# Reading a minibinder interface on a DUF2505 protein

The starting design is a 92-residue helical minibinder set against a DUF2505 domain-containing protein from Propionibacteriaceae. Every structure and binding effect described here is computed; none is measured.

Target sequence: MKLAFQQAFPATPDRVVDLLRNEEFIADVASHAGAKEHSARILADRTELDMEIPTPANVQSVIGKTVKLSLMMQFSGARSDGSIPGSVEVKVPGMPVEAAALGLLTPQDGNTVGTYDGELKVKIPLVGKRVEAQIEPFVVAAFRGIEKRAGVWLTR

Starting binder sequence: SEELKKEVYEFIKDLEKYMEKKFEKGLIDEEYQKPFRGLFKILYDLVDVLGEDDDAEDDDEEDYFEALEKLAGLLLLFFNLAIPYKDVFDSD

Predicted structure:
């Protein structure tokens, strides 16, 4: 399924990328996602975040004690107009869902507009496409959650 | 097969009841309720077919069972994740 969405950040693209490479911010994102444990790796060209999120006791016999999420955010160098290209990947080990998108952080009056274009894939026989249509709002909402946390950090 | 179908129906109904209680408590944003109900409809559609298709090939039945298991897992994943988008009970 095709994914397309936008983000707005109250800071320049270089400040947004600096925040996405900030270990304390990444820990804040993991905490608000409900992770009991996380591992963040800040590399020269990307940020990698692995999270373990606990499951309720009454469903652990079905889906296990935790759910693992893997997020990768990659950033290129700024263009002459100040825009920053990048990419994101979300994987759920052991679950039949993954998402990936190409993104562009564009400067706009001292702020940033992020535009993303990519795909959501659900590998479930018979119903994968129907499931993709239902879970797309959750995928977009996850990016909205990061956007919200970034807005808090960039304005305080 | 009929016993399995009945057990799966009861499991799905219990899960739906559990999730509806969380919706009533405001623990999950209202905008996610429609997607969750959409996922439950897909689950029920799969269960309705599972026990009726005596002429189905073994591969088709295995696909229905795999789809049920994986969809239930995804539903629980997104249910678990949707709660953290709300502040904790004493937030603000």
């Amino acid at each position: 399924m095709k994914l397309a969405f936008q983000q707005a950040f109250p800071a320049t693209p270089d400040r947004v990328v600096d925040l996405l490479r900030n270990e304390e911010f990444i820990a804040d994102v993991a905490s608000h996602a409900g992770a009991k444990e996380h591992s963040a790796r800040i590399l020269a060209d990307r940020t990698e975040l692995d999270m373990e999120i606990p499951t309720p006791a009454n469903v652990q016999s079905v889906i296990g004690k935790t759910v693992k999420l893997s997020l990768m955010m990659q950033f290129s160098g700024a263009r002459s107009d100040g825009s920053i290209p990048g990419s994101v990947e979300v994987k759920v080990p052991g679950m039949p869902v993954e998402a990936a998108a190409l993104g562009l952080l564009t400067p706009q009056d001292g702020n940033t507009v992020g535009t993303y274009d990519g795909e959501l894939k659900v590998k479930i026989p018979l119903v994968g496409k129907r499931v993709e249509a239902q879970i797309e709002p959750f995928v977009v909402a996850a990016f909205r959650g990061i956007e919200k946390r970034a807005g808090v950090w960039l304005t305080r | 097969s009929e016993e399995l179908k009945k057990e799966v129906y009861e499991f799905i109904k219990d899960l739906e009841k559990y999730m509806e209680k969380k919706f009533e408590k405001g623990l999950i944003d209202e905008e996610y309720q429609k997607p969750f109900r959409g996922l439950f409809k897909i689950l029920y559609d799969l269960v309705d077919v599972l026990g009726e298709d005596d002429d189905a090939e073994d591969d088709d039945e295995e696909d229905y069972f795999e789809a049920l298991e994986k969809l239930a897992g995804l539903l629980l994943l997104f249910f678990n994740l949707a709660i953290p988008y709300k502040d904790v009970f004493d937030s603000d």

The binder sits mainly on its second and third helices. Helix 2 lies along the target's Val127 to Ala141 stretch, with a salt bridge from binder Asp45 to target Arg130. Helix 3 runs from the target loop around Pro125, past Pro96 and Val62, to the strand residues Ile53 and Leu69.

## 1. K22D

Is the binder predicted to attach better after K22D?

Result: No, less well. Neither lysine nor aspartate keeps a steady target contact at this helix 1 position, so contacts do not explain the decline. The edit is dropped.

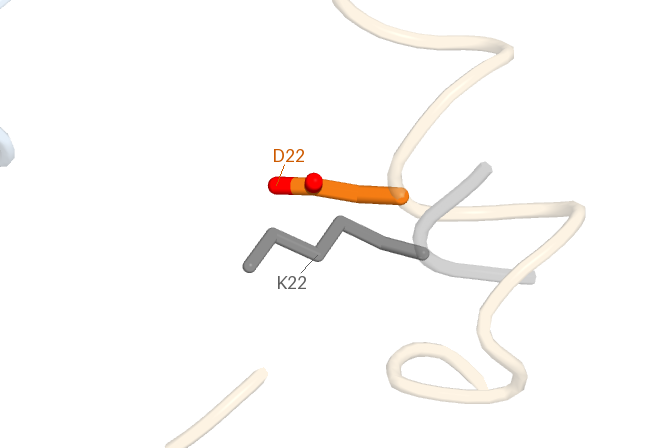
K22D has no target residue near enough to draw; close-ups show old side chains in gray, new ones in orange and target residues in blue. In every panel, a dashed line is a polar contact in that particular model; the discussion ignores those that don't recur across predictions.

## 2. F11Y+F36W+E66D

Is predicted complex formation favoured or disfavoured by F11Y+F36W+E66D?

Result: Strongly disfavoured. Binder Tyr11 gains a hydrogen bond to target Ser61, and Trp36 keeps the contact with target Phe138. However, the shorter Asp66 only grazes target Pro125, and binder Asp63 loses target Pro125 and Leu126. A looser hold on that loop may outweigh the new bond. None of the edits is kept.

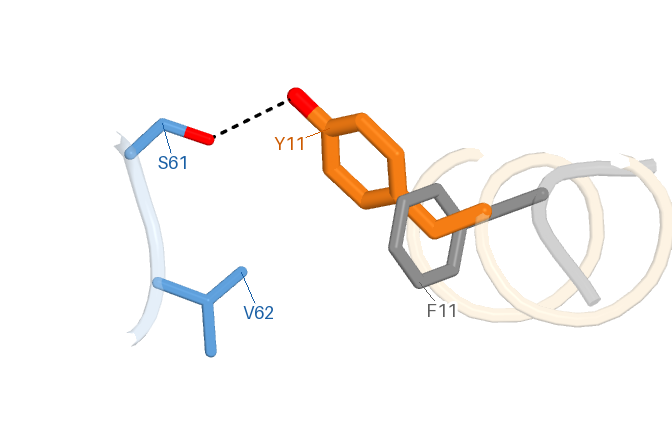
F11Y beside target Ser61 and Val62.

## 3. L77Q+N80Q+L81M

Is L77Q+N80Q+L81M predicted to be a stronger or weaker binder than the best design so far?

Result: Weaker. In helix 3, Gln80 preserves the hydrogen bond to the target's Pro54 backbone. Gln77 trades target Val92 for Met95, and Met81 loses target Ile53. Placing a polar amide among hydrophobic side chains at 77 is a plausible cost, so far untested alone. The starting design stays.

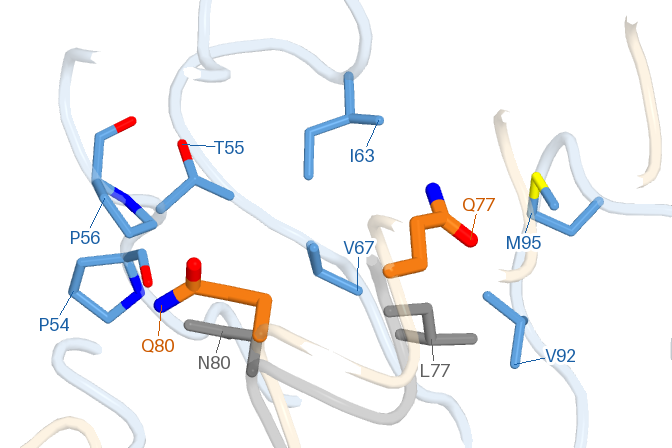
N80Q and L77Q among target Pro54, Thr55, Val67, Val92 and Met95.

## 4. L39S+I42K+L74I

Does the binder attach better in the model after L39S+I42K+L74I?

Result: No, far less well, and no reliable pose emerges. Beforehand, binder Leu39 and Ile42 cover the target surface around Val131, while Leu74 meets target Pro96, Val97 and Ile124. Serine removes hydrophobic bulk and lysine brings positive charge near target Arg130; either could be responsible. The variant is discarded.

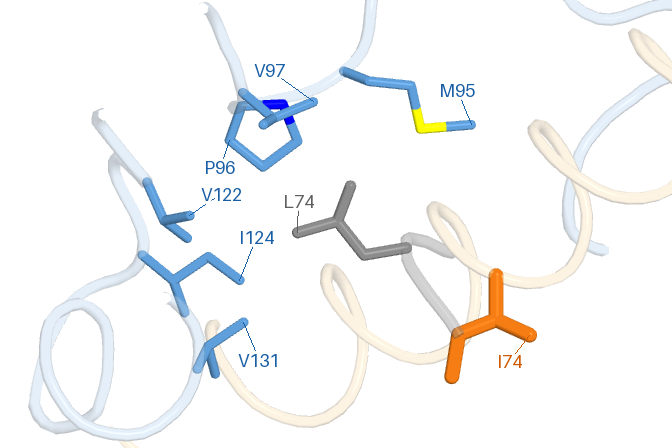
L74I, laid onto the earlier design's pose, near target Pro96, Val97 and Ile124.

## 5. K34H+I42D+K70G

Is complex formation expected to be favoured by K34H+I42D+K70G?

Result: No, it is heavily disfavoured, with no dependable placement of the binder. Its Lys34 only brushes target Gln134 to begin with. Asp42, though, would put a charge against target Val127 and Val131, and Gly70 removes a side chain resting on target Pro96 and Ile124. The effects cannot be separated, and all are dropped.

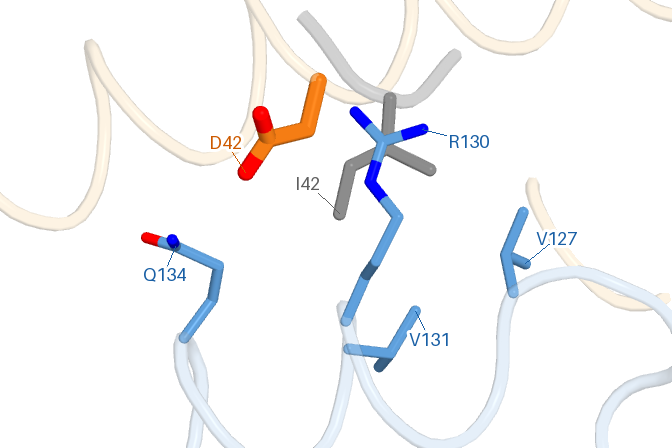
I42D, laid onto the earlier design's pose, near target Val127, Arg130 and Val131.

## 6. D63E+G73R+L74V

Is D63E+G73R+L74V a stronger or weaker predicted binder than the best design so far?

Result: Stronger. Binder Glu63 and Val74 keep their predecessors' partners. Where Gly73 hardly reaches the target, Arg73 lies against target Val62, Ile63 and Met95 and hydrogen-bonds to the backbones of Val62 and Gly94. Arginine's long stem and polar tip could suit this mixed surface, although its contribution is not isolated. All three edits carry forward.

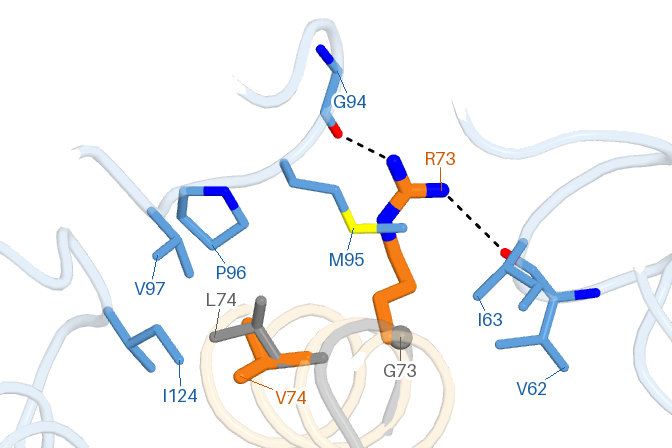
L74V and G73R with target Val62, Ile63, Gly94, Met95 and Pro96.

## 7. Y85L

Is the binder expected to attach better after Y85L?

Result: Yes, it attaches better. Late in helix 3, Tyr85 only skims target His32 and Ala33, whereas Leu85 settles on target Ala141. Binder Tyr32 shifts from that alanine to target Pro137. A smaller, nonpolar side chain probably fits this target helix more snugly. The edit is kept.

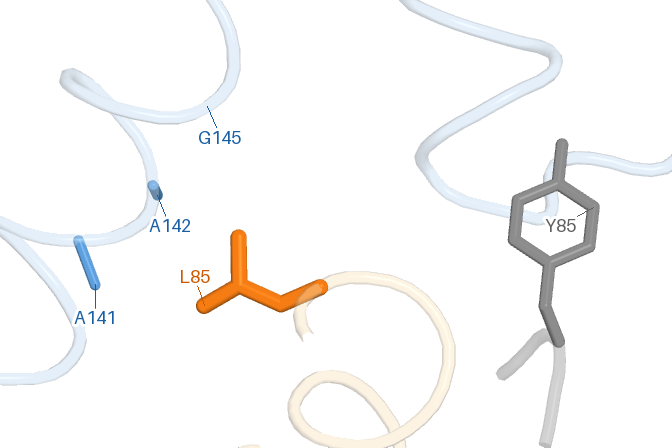
Y85L, with the old binder laid onto the new pose, near target Ala141, Ala142 and Gly145.

## 8. P35I+G38H+L76Q

Is modelled complex formation favoured or disfavoured by P35I+G38H+L76Q?

Result: Disfavoured. Binder His38 adds a hydrogen bond to target Gln134, but Ile35 makes only glancing contact where proline rested on target Phe138. Gln76 gains target Pro56 and loses Val62, while bringing an amide against Val59 and Ile63. Poorer hydrophobic packing may be the cause. The edits are dropped.

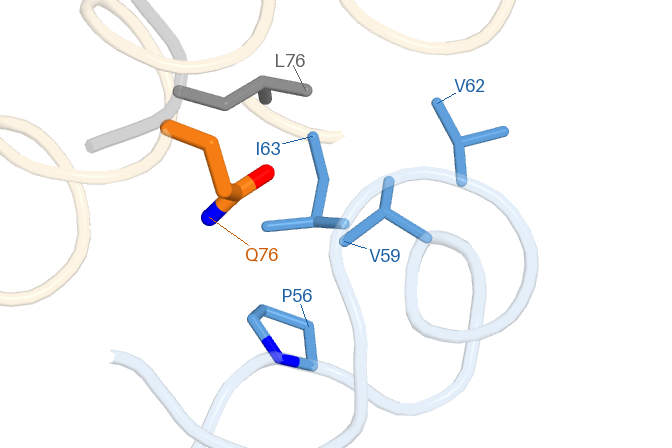
L76Q among target Pro56, Val59, Val62 and Ile63.

## 9. E63M+R73L+L85H

Is E63M+R73L+L85H predicted to bind more strongly or weakly than the best design so far?

Result: More weakly. Binder Met63 keeps the same loop contacts, but Leu73 loses target Val62 and cannot make arginine's hydrogen bond to Gly94. His85 has no lasting contact, and binder Pro84 and Val88 also lose partners. Either 73 or 85 could account for this, and the earlier residues stay.

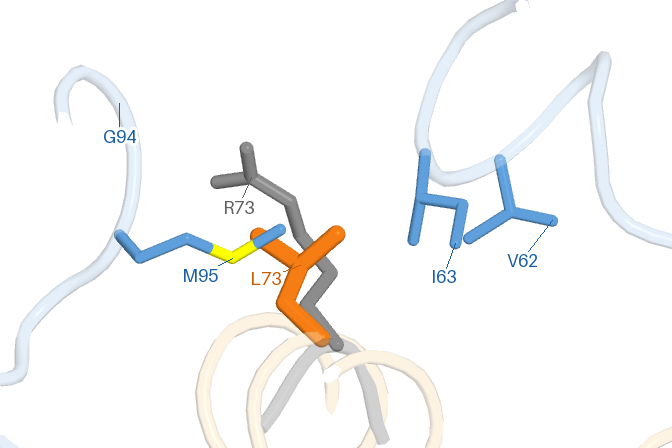
R73L beside target Val62, Ile63, Gly94 and Met95.

## 10. A67G+L71I+F89S

Does the binder attach better in the prediction after A67G+L71I+F89S?

Result: No, much less well. Binder Gly67 leaves target Pro125, and Glu63 and Tyr64 also lose the loop. Ile71 exchanges target Val131 for Ile124 and Val127. Ser89 keeps a backbone hydrogen bond to target Lys148 but gives up phenylalanine's packing on Arg144 and Gly145. Helix 3 appears to loosen at both ends, and nothing is kept.

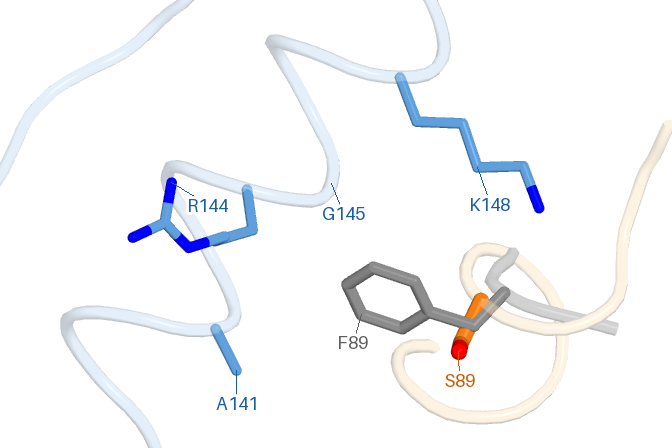
F89S near target Ala141, Arg144, Gly145 and Lys148.

## 11. Y32H+P35R+D87K

Is predicted complex formation favoured or disfavoured by Y32H+P35R+D87K?

Result: Favoured. Binder His32 keeps target Phe138 while releasing Pro137. Arg35 extends proline's Phe138 contact to target Gln134 and Pro137, and binder Leu85 gains target Ala142. Position 87 has no steady partner before or after. Arginine's reach may help, but the credit belongs to the group, which carries forward.

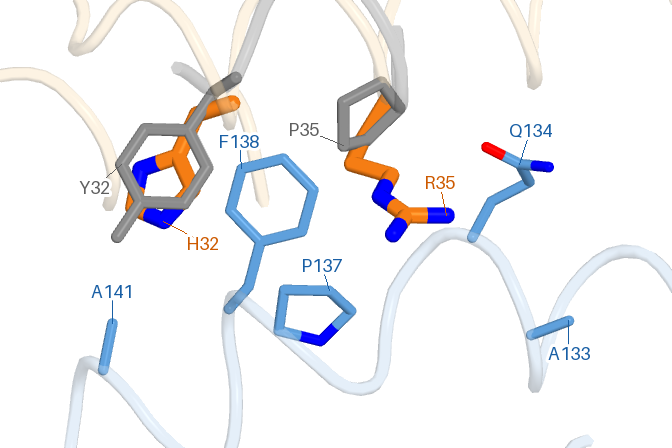
P35R and Y32H along target Gln134, Pro137 and Phe138.

## 12. V88I

Is V88I a stronger or weaker modelled binder than the best design so far?

Result: Neither; it is about on par. Binder Ile88 keeps valine's packing on target His32, Gly145 and Lys148, but loses Arg149 and the backbone hydrogen bond to Lys148. The extra carbon seems to be tolerated without benefit, so valine stays.

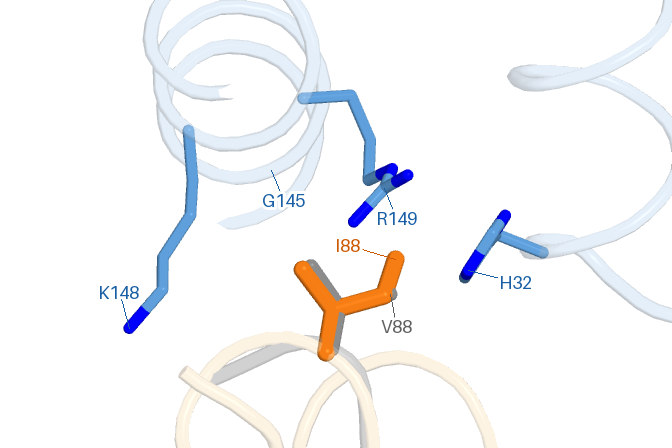
V88I among target His32, Gly145, Lys148 and Arg149.

## 13. A67S+L77A+P84A

Is the binder predicted to attach better after A67S+L77A+P84A?

Result: No, less well. Binder Ser67 hydrogen-bonds to the target's Pro125 backbone, and Ala84 still meets target Ala33. Ala77 retains target Val67 but loses Val92 and Met95, while binder Arg73 swaps its hydrogen bond from target Gly94 to Val62. As with Gln77, the hydrophobic patch may be less well filled. The edits are dropped.

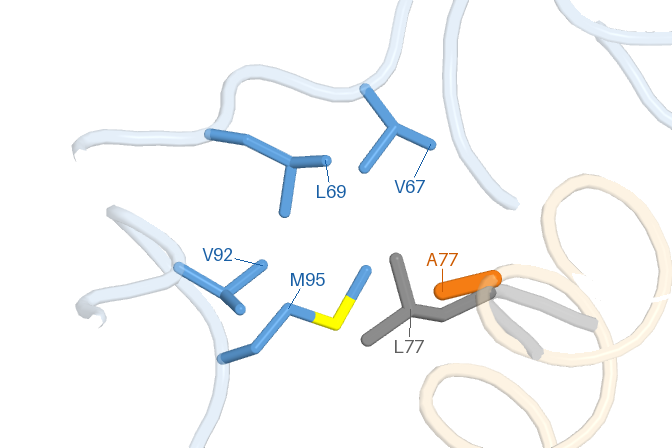
L77A facing target Val67, Leu69, Val92 and Met95.

## 14. L81F

Is complex formation expected to be favoured or disfavoured by L81F?

Result: Neither; it is essentially unaffected. Binder Phe81 reaches target Ile53 as well as Leu69, but binder Leu46 loses target Leu126 and Pro84 loses target Ala33. These changes may offset one another. Leucine stays.

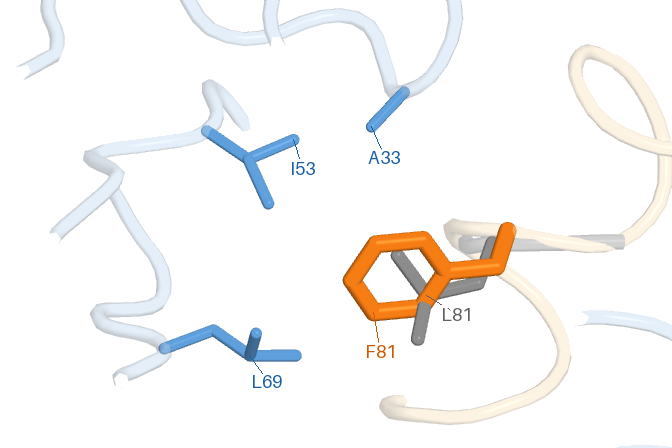
L81F near target Ala33, Ile53 and Leu69.

## 15. I42Q

Is I42Q predicted to be a stronger or weaker binder than the best design so far?

Result: Far weaker, with no trustworthy pose. Binder Ile42 nestles against target Val127, Arg130 and Val131, and replacing it with even an uncharged polar residue is enough to lose the modelled complex. Together with the lysine and aspartate variants, this suggests a need for hydrophobic packing here. Isoleucine stays.

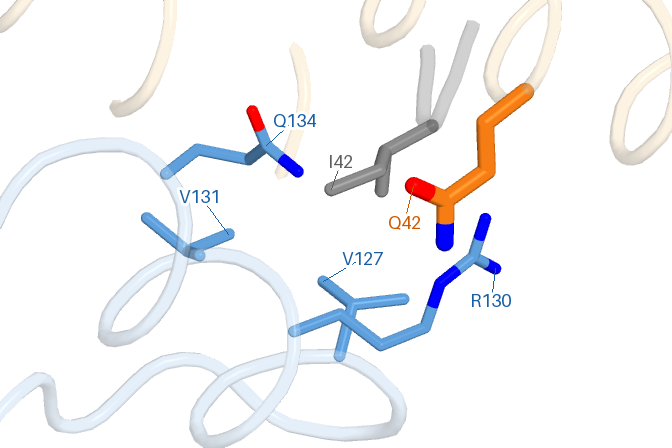
I42Q, laid onto the earlier design's pose, near target Val127, Arg130 and Val131.

## What this target wants

The best design overall is variant 11, carrying Y32H+P35R+D63E+G73R+L74V+Y85L+D87K. It is predicted to bind far better than the start, with a confidently modelled interface.

Final binder sequence: SEELKKEVYEFIKDLEKYMEKKFEKGLIDEEHQKRFRGLFKILYDLVDVLGEDDDAEDDDEEEYFEALEKLARVLLLFFNLAIPLKKVFDSD

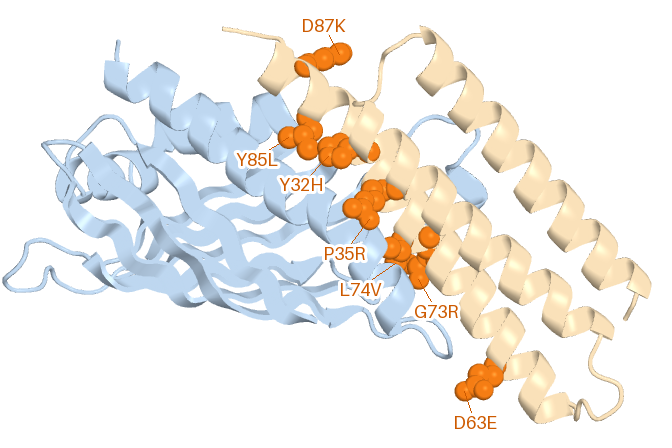
The final complex, with the target pale blue, the binder pale orange and side chains that differ from the start as orange spheres.

The predictions favour a broad hydrophobic face across binder helices 2 and 3. The clearest single-edit evidence supports isoleucine at 42, against target Val127 and Val131, and leucine over tyrosine at 85, against target Ala141. Grouped edits suggest keeping nonpolar side chains at binder 39, 71, 76, 77 and 89, and preserving the hold of residues 63 to 70 on the target loop around Pro125.

Arginines at binder 35 and 73 accompany predicted gains, plausibly by reaching along the target helix at Phe138 and to the backbone at Gly94. Somewhat larger hydrophobic residues at binder 81 and 88 are tolerated but bring no clear advantage.

Above all, the predictions argue against polar or charged residues at binder 42. More tentatively, they discourage shrinking well-packed side chains to glycine, alanine or serine, and giving up hydrophobic contact in exchange for a new hydrogen bond.